# Mutations in a minibinder against a Prevotellaceae acyl carrier protein

The target is an acyl carrier protein from Prevotellaceae.

Target sequence: MERKELTEKVKECIKSSLSDVKAVDELNDDTPLIAEDGETGLFDNSLCVLEVTSGLVTEFEVDPAIFKKESFKNVATLVDTIEEALGKK

Starting minibinder: SSKIRNEKLKLLAKVLKEMVKSYKEKKKDDDDIGEILEELDDALDDLLDKMDNGDEDNEEVEERLEKIADAFLKIMFSQ

Computed backbone of the complex, before any changes:
Amino acid sequence: MERKELTEKVKECIKSSLSDVKAVDELNDDTPLIAEDGETGLFDNSLCVLEVTSGLVTEFEVDPAIFKKESFKNVATLVDTIEEALGKK
Amino acid sequence: SSKIRNEKLKLLAKVLKEMVKSYKEKKKDDDDIGEILEELDDALDDLLDKMDNGDEDNEEVEERLEKIADAFLKIMFSQ
Repeated sequence: MERKELTEKVKECIKSSLSDVKAVDELNDDTPLIAEDGETGLFDNSLCVLEVTSGLVTEFEVDPAIFKKESFKNVATLVDTIEEALGKK
Repeated sequence: SSKIRNEKLKLLAKVLKEMVKSYKEKKKDDDDIGEILEELDDALDDLLDKMDNGDEDNEEVEERLEKIADAFLKIMFSQ
């Protein structure tokens, strides 16, 4: 699967996973997810993180253990984590 | 519906448990962090058991799950 297509699928999964939690309109590759140092990211509470992580695990059939602090910096880093996991399958 | 939300909450708890288990292995040489991760793993086991028995409603489950997730994410981002 090409990176561009994977990115769009990850964005759609984020939107779907949060559909009952908060409105999510536009996502860019550099959209912050878990912000550091008091900044606001899209995943502004732990349940948002779990909702999206679980959605990704289900959609892409990946191991939850692949997710790390660096995965949640922005959309691009989350896609990097998924892309690496799918390449090892 | 309440049943659909319950099933989703079970999935969330199971995913969190797998992440906690992975971090227990990563942090096996840190006694203080390891103890906290063991407590979170035990709390998730209890939560899942109570959900299977129908002992707590979805609001109570969600509140407990959020507290466990908060504690785990603090470990992930503080270390």

All structures here are computed models, and every effect on binding is a prediction drawn from them, not a measurement.

## p.Met19Val, p.Glu62Asp, p.Glu66Lys and p.Leu73Met

In the binder's first helix, Met19 rests on target Pro64. In its third, Glu62 and Glu66 lie against target Leu47, Glu66 makes a backbone hydrogen bond to target Ser46, and Leu73 covers target Ser46 and Val49.

Applied to the parent sequence, these mutations are predicted to disfavor binding strongly. Met73 additionally reaches target Ile34, but the pose shifts, and Asp62 and Lys66 both release target Leu47. Poorer seating of the third helix may be responsible.

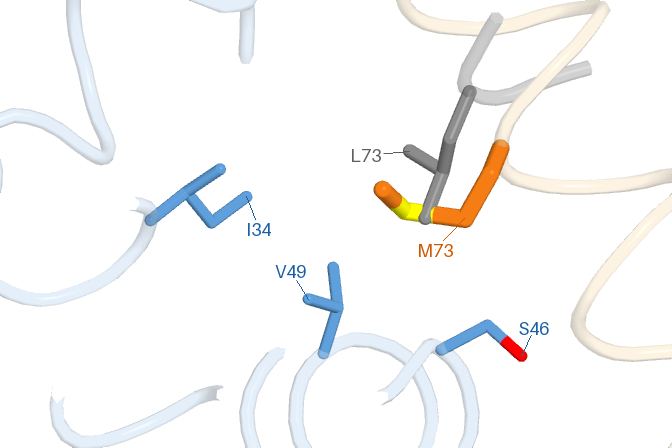
Binder p.Leu73Met beside target Ile34, Ser46 and Val49, with the old side chain gray, the new one orange and target residues blue. Only one of the repeated predictions is pictured each time, with dashes for its possible hydrogen bonds; some don't hold up in repeat predictions, and the text doesn't count them.

## p.Leu16Trp, p.Ser22Val, p.Glu66Ala and p.Phe77Asp

Binder Leu16 touches target Leu50, Ser22 meets target Ala65, and Glu66 holds target Ser46 and Leu47. Near the binder's end, Phe77 sits among target Ile34, Lys69 and Phe72.

Introducing these mutations is expected to lower binding sharply. Trp16 spreads onto target Thr53 and Ser54 in a shifted pose, while Ala66 loses the hydrogen bond. Asp77 retains only target Lys69; a carboxylate probably suits this largely nonpolar patch poorly.

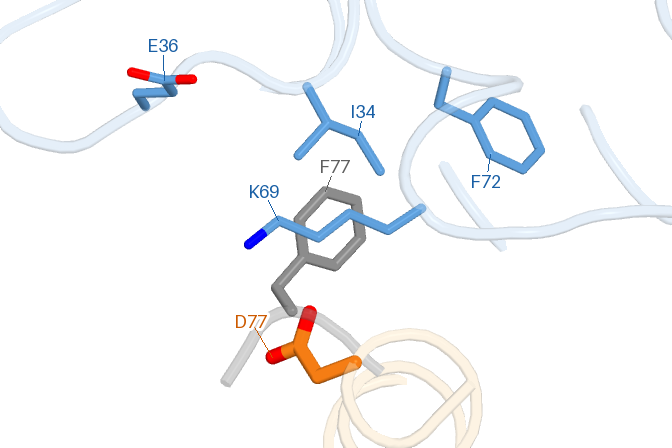
Binder p.Phe77Asp with target Ile34, Glu36, Lys69 and Phe72.

## p.Arg5Gln, p.Val15Leu, p.Met19Ile and p.Phe77Ile

Binder Arg5 forms a salt bridge with target Glu51. Val15 touches target Ser54 and, like Met19, target Pro64, while Phe77 occupies the patch around target Ile34.

For this candidate, the modelled interface binds far worse. Neutral Gln5 cannot keep the salt bridge, Leu15 leaves target Pro64, and Ile77 holds only target Lys69. The shorter, branched isoleucine may lack the reach this patch requires.

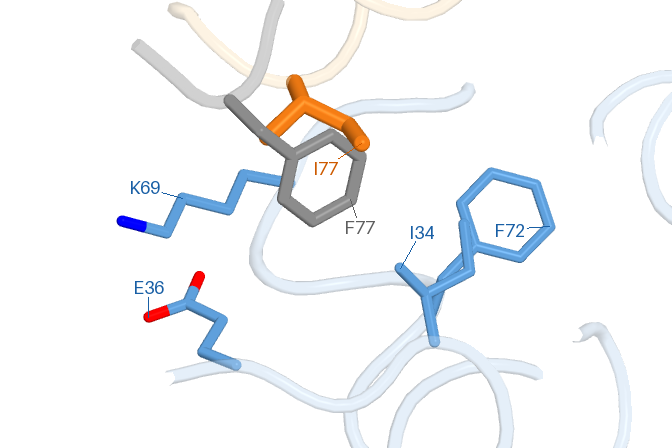
Binder p.Phe77Ile with target Ile34, Glu36, Lys69 and Phe72.

## p.Val15Gln, p.Glu66Val and p.Leu73Ile

Binder Val15 spans target Ser54 and Pro64, while Glu66 and Leu73 both adjoin target Ser46.

This variant loses much of its predicted affinity. Gln15 hydrogen-bonds to target Ser54 and Thr58 but leaves Pro64. Ile73 preserves its contacts, whereas Val66 only grazes target Ser46. The new polar bonds apparently fail to offset the lost packing.

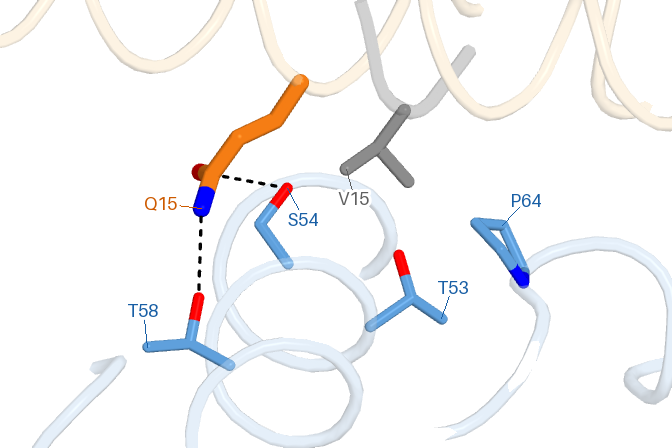
Binder p.Val15Gln with target Thr53, Ser54, Thr58 and Pro64.

## p.Lys8Arg, p.Val15Pro, p.Met19Ala and p.Glu62Lys

Binder Lys8 pairs with target Glu51, Val15 and Met19 share target Pro64, and Glu62 touches target Leu47.

The resulting binder is a far weaker predicted hit than the parent sequence. Arg8 and Lys62 keep their partners, but the pose moves and both Pro15 and Ala19 lose target Pro64. Proline may distort the first helix, and alanine offers little surface for packing.

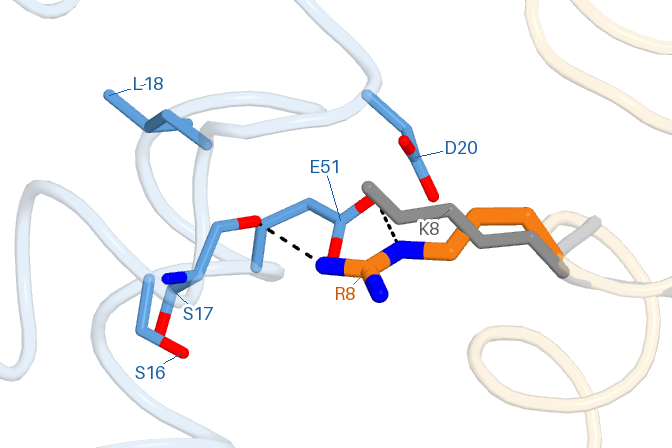
Binder p.Lys8Arg near target Ser17, Asp20 and Glu51, with the old binder laid onto the new pose.

## p.Leu11Ile, p.Glu18Asp, p.Glu62Leu and p.Ala69Thr

Binder Leu11 contacts target Ser54, Glu18 target Pro64, Glu62 target Leu47, and Ala69 target Leu50.

With these mutations, predicted binding worsens. Leu62 keeps its contact and Thr69 adds target Ser46, but Ile11 and Asp18 scarcely reach their partners. Binder Met76 also leaves target Lys69 and Phe72, perhaps because extra bulk at position 69 nudges the helix.

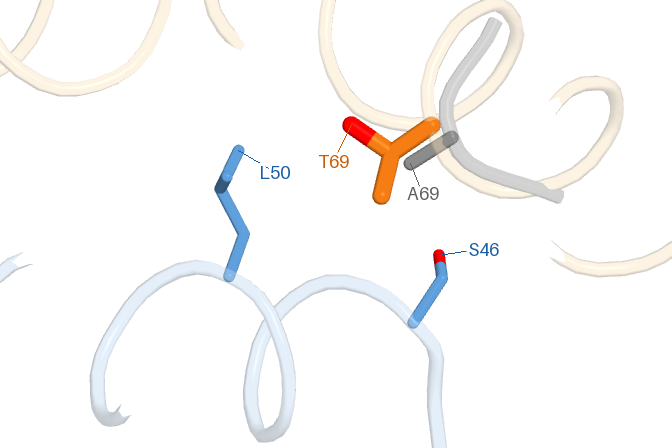
Binder p.Ala69Thr with target Ser46 and Leu50.

## p.Leu16Phe, p.Ser22Ala and p.Met76Leu

Binder Leu16 rests on target Leu50, Ser22 on target Ala65, and Met76 on target Lys68, Lys69 and Phe72.

Applied to the parent sequence, this combination is roughly binding-neutral in the model and is not carried forward. Phe16 keeps target Leu50, while Ala22 and Leu76 make only glancing contacts. Binder Lys8 trades target Glu51 for Asp20, and binder Tyr23 gains target Ala65 and a hydrogen bond to the target Phe67 backbone. These gains might compensate, although they also appear in poorly faring candidates.

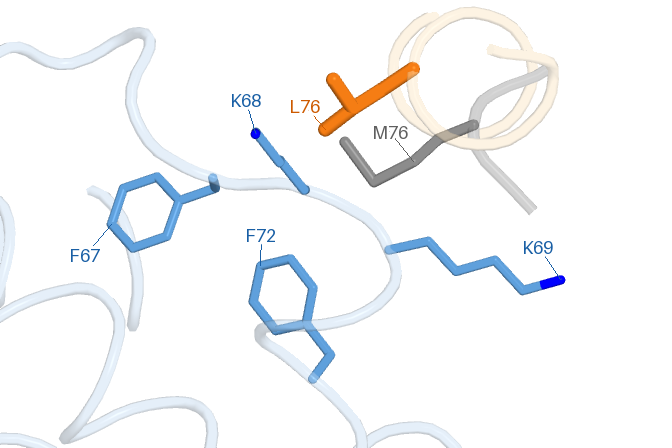
Binder p.Met76Leu with target Phe67, Lys68, Lys69 and Phe72.

## p.Lys26Phe, p.Glu62Leu, p.Leu65Ala and p.Met76Val

Binder Lys26 has no stable partner on the target. Glu62 and Leu65 cover target Leu47 and Leu50 respectively, and Met76 lies along target Lys68, Lys69 and Phe72.

Introducing these mutations should, by the prediction, lower binding greatly. Phe26 finds no partner and Leu62 keeps target Leu47, but Ala65 and Val76 almost lose touch with the target. Shortening both side chains plausibly leaves gaps in the packing.

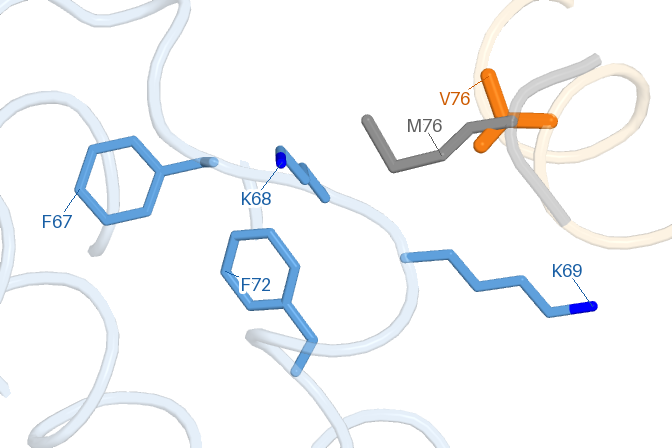
Binder p.Met76Val with target Phe67, Lys68, Lys69 and Phe72.

## p.Val15Trp, p.Glu66Phe and p.Asp70Tyr

Binder Val15 sits against target Ser54 and Pro64, and Glu66 and Asp70 each hydrogen-bond to target Ser46.

This candidate is predicted to bind far worse, and its placement on the target is too uncertain for contacts to be read. Large aromatic rings may crowd both helices, but that remains conjecture.

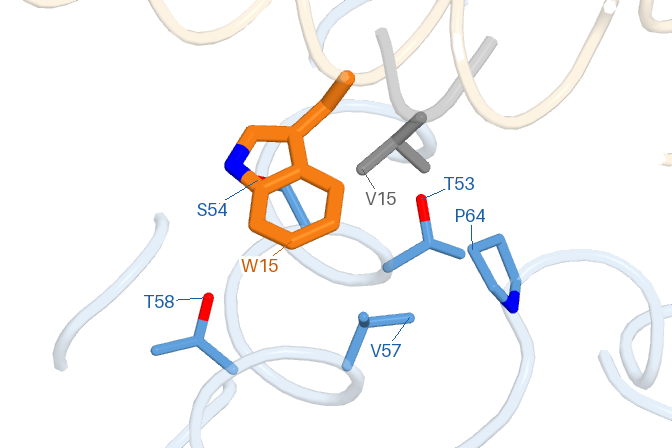
Binder p.Val15Trp with target Ser54, Val57 and Pro64.

## p.Leu11Ile, p.Glu66Leu and p.Met76Gln

Binder Leu11 meets target Ser54, Glu66 holds target Ser46 and Leu47, and Met76 covers target Lys68, Lys69 and Phe72.

The variant loses considerable affinity in the prediction. Leu66 keeps both neighbors without the hydrogen bond, Ile11 and Gln76 merely brush the target, and binder Val15 and Met19 release target Pro64. Loosening of both helices is a likely explanation.

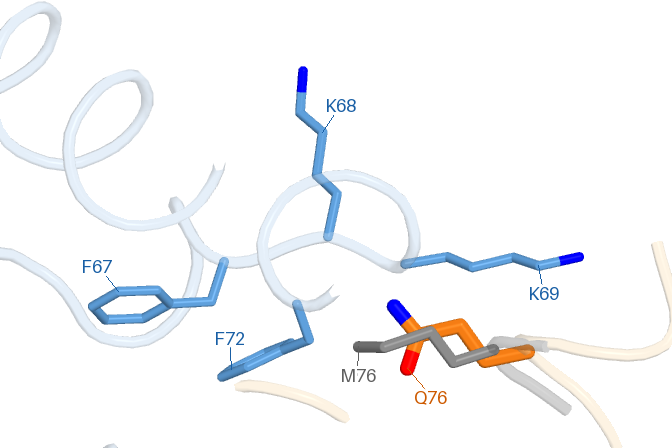
Binder p.Met76Gln with target Phe67, Lys68, Lys69 and Phe72.

## p.Glu18Asp, p.Tyr23Ser, p.Asp70Glu and p.Leu73Ile

Binder Glu18 touches target Pro64, and Tyr23 skims target Lys68 and Lys69. Asp70 hydrogen-bonds to target Ser46, which Leu73 covers along with target Val49.

This binder is computed to be a much weaker hit than the parent sequence. Asp18 and Ile73 retain their contacts, Ser23 has none that persists, and Glu70 loses the hydrogen bond. The extra methylene may misplace the carboxylate, though the other mutations could also contribute.

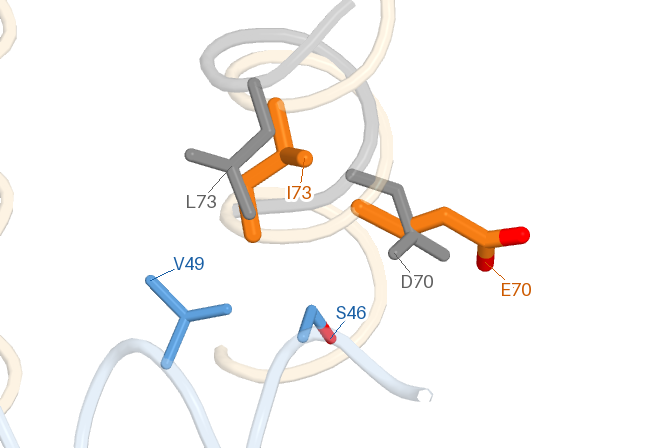
Binder p.Leu73Ile and p.Asp70Glu with target Ser46 and Val49.

## p.Glu62Thr, p.Ala69Leu and p.Met76Ile

All three sites lie in the binder's third helix, with Glu62 against target Leu47, Ala69 against target Leu50, and Met76 against target Lys68, Lys69 and Phe72.

Here, modelled binding worsens markedly. Leu69 adds target Ser46, but Thr62 and Ile76 disengage. As with threonine, a larger residue at position 69 may prop the helix away from the target.

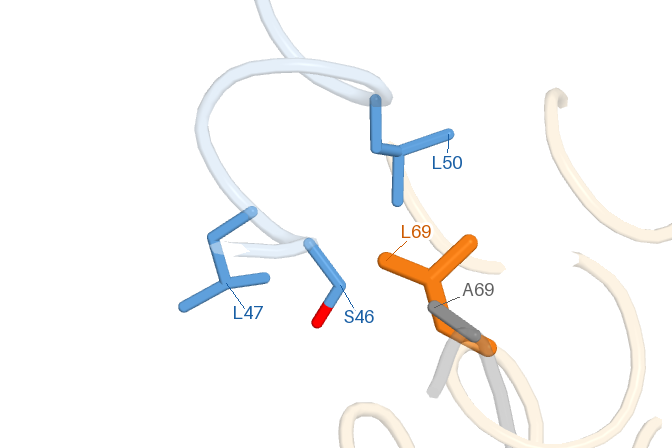
Binder p.Ala69Leu with target Ser46, Leu47 and Leu50.

## p.Leu16Phe, p.Glu18Leu, p.Met19Val and p.Met76Gln

Binder Leu16 contacts target Leu50, Glu18 and Met19 meet target Pro64, and Met76 reaches target Lys68, Lys69 and Phe72.

Applied to the parent sequence, these mutations are expected to disfavor binding heavily. Phe16 and Val19 keep their partners in a shifted pose, while Leu18 loses its own. Gln76 exchanges its packing for a hydrogen bond to the target Phe67 backbone. Both glutamine candidates fare poorly, which hints that this position prefers a nonpolar side chain.

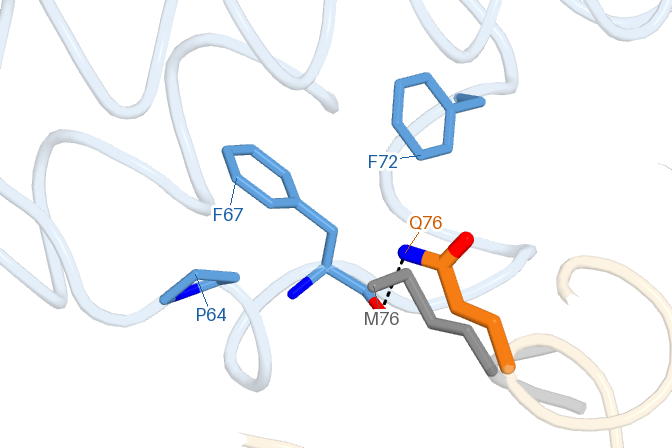
Binder p.Met76Gln with target Pro64, Phe67 and Phe72, the old binder laid onto the new pose.

## p.Ser22Ala, p.Lys27Leu, p.Glu66Lys and p.Phe77Met

Binder Ser22 touches target Ala65, and Lys27 has no lasting contact. Glu66 holds target Ser46 and Leu47, and Phe77 sits among target Ile34, Lys69 and Phe72.

Introducing these mutations is predicted to raise binding, and the candidate becomes the parent sequence. Ala22 and Lys66 preserve the old contacts, and Leu27 stays clear of the target. Met77 gives up target Phe72 but keeps Ile34 and Lys69, adds Glu36, and makes a backbone hydrogen bond to Lys69. Its long, flexible side chain may fit these loops well, although no candidate isolates it. Because p.Glu66Lys also occurs in a much weaker candidate, its effect remains unresolved.

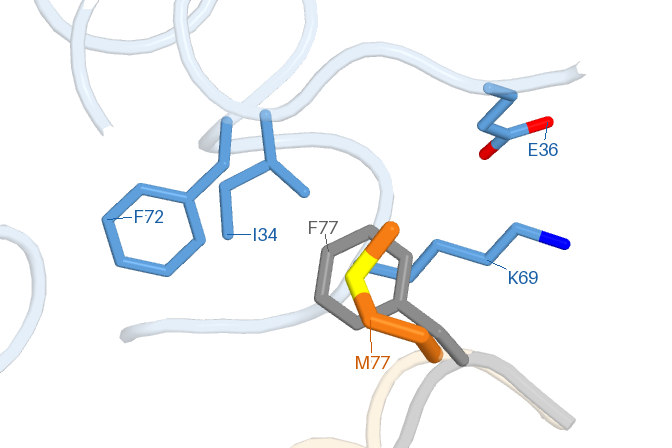
Binder p.Phe77Met with target Ile34, Glu36, Lys69 and Phe72.

## p.Lys8Arg, p.Leu12Met and p.Glu18Thr

Along the binder's first helix, Lys8 pairs with target Glu51, Leu12 covers target Leu50 and Glu51, and Glu18 touches target Pro64.

The modelled interface binds better, and these mutations join the parent sequence. Met12 and Thr18 keep the old contacts, while Arg8 adds a hydrogen bond to the target Glu51 backbone alongside the salt bridge. Its guanidinium group can donate to several acceptors at once, which may help, although arginine did not rescue the earlier candidate containing p.Val15Pro.

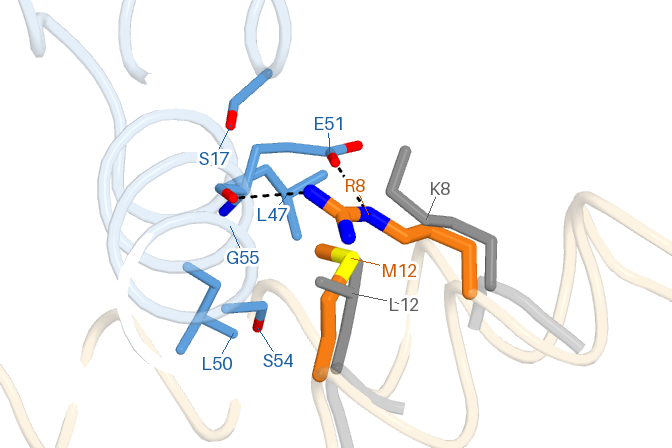
Binder p.Leu12Met and p.Lys8Arg with target Leu50, Glu51 and Ser54.

## p.Ala22Asn, p.Lys66Val and p.Leu73Asn

Binder Ala22 meets target Ala65, Lys66 holds target Ser46 and Leu47, and Leu73 covers target Ser46 and Val49.

This variant roughly keeps its predicted affinity, and the parent sequence stands. Asn22 and Val66 retain their contacts, including the backbone hydrogen bond to target Ser46, which needs no particular side chain. Asn73 makes only slight contact, suggesting that close packing there is dispensable in this background.

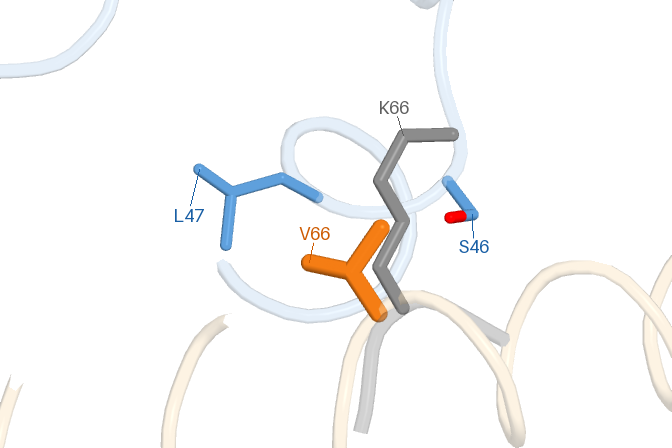
Binder p.Lys66Val with target Ser46 and Leu47.

## p.Ala22Trp, p.Leu65Val, p.Lys66Met and p.Met76Tyr

Binder Ala22 touches target Ala65, Leu65 target Leu50, Lys66 target Ser46 and Leu47, and Met76 target Lys68, Lys69 and Phe72.

The candidate is a far weaker predicted hit than the parent sequence. Trp22 moves to target Lys68, and Tyr76 reaches target Ile34 and hydrogen-bonds to the target Lys69 backbone. However, Met66 loses its bond to target Ser46, and Val65 hardly reaches target Leu50. The rings may displace the helices, and valine, like alanine, seems too short at position 65.

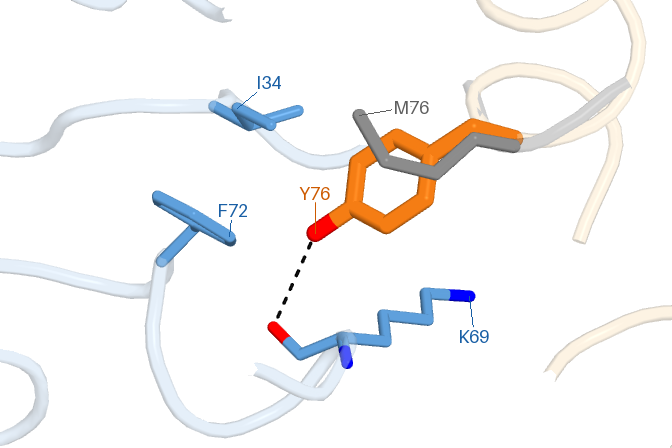
Binder p.Met76Tyr with target Ile34, Lys69 and Phe72, the old binder laid onto the new pose.

## The final design and the target's preferences

The best design carries p.Lys8Arg, p.Leu12Met, p.Glu18Thr, p.Ser22Ala, p.Lys27Leu, p.Glu66Lys and p.Phe77Met. It is predicted to bind far better than the starting minibinder, through a confidently modelled interface.

Final sequence: SSKIRNERLKLMAKVLKTMVKAYKEKLKDDDDIGEILEELDDALDDLLDKMDNGDEDNEEVEERLKKIADAFLKIMMSQ

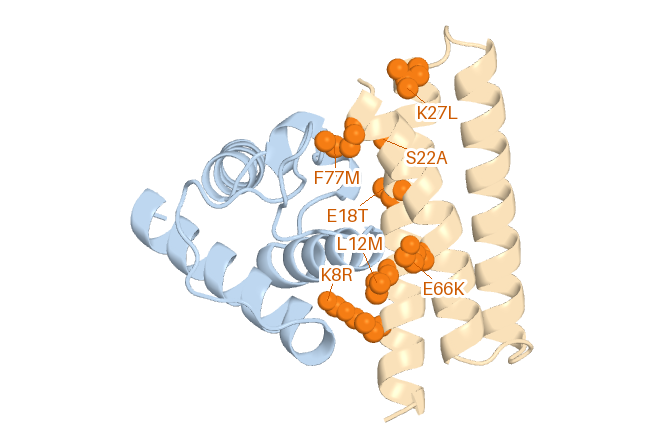
The final complex, with the target pale blue, the binder pale orange and side chains that differ from the start as orange spheres.

Since mutations arrive in groups, preferences at single positions are inferences. The predictions favor a nonpolar center around target Leu50, formed by binder Met12, Leu16, a full-length Leu65 and a small Ala69. On the binder's first helix, they favor arginines at positions 5 and 8 facing target Glu51, with Leu11, a compact Val15 and a long Met19 covering target Ser54 and Pro64.

On the third helix, they favor contact with target Leu47 from position 62, and hydrogen bonds to target Ser46 from Asp70 and the backbone at position 66. Flexible methionines at binder positions 76 and 77 suit the surface around target Ile34, Lys68, Lys69 and Phe72. Binder positions 22, 66 and 73 tolerate some variation.

The predictions argue against replacing binder Val15, enlarging Ala69, shortening Leu65, placing short or β-branched residues at positions 76 and 77, and adding several bulky aromatics together. They also discourage trading established packing for a new hydrogen bond.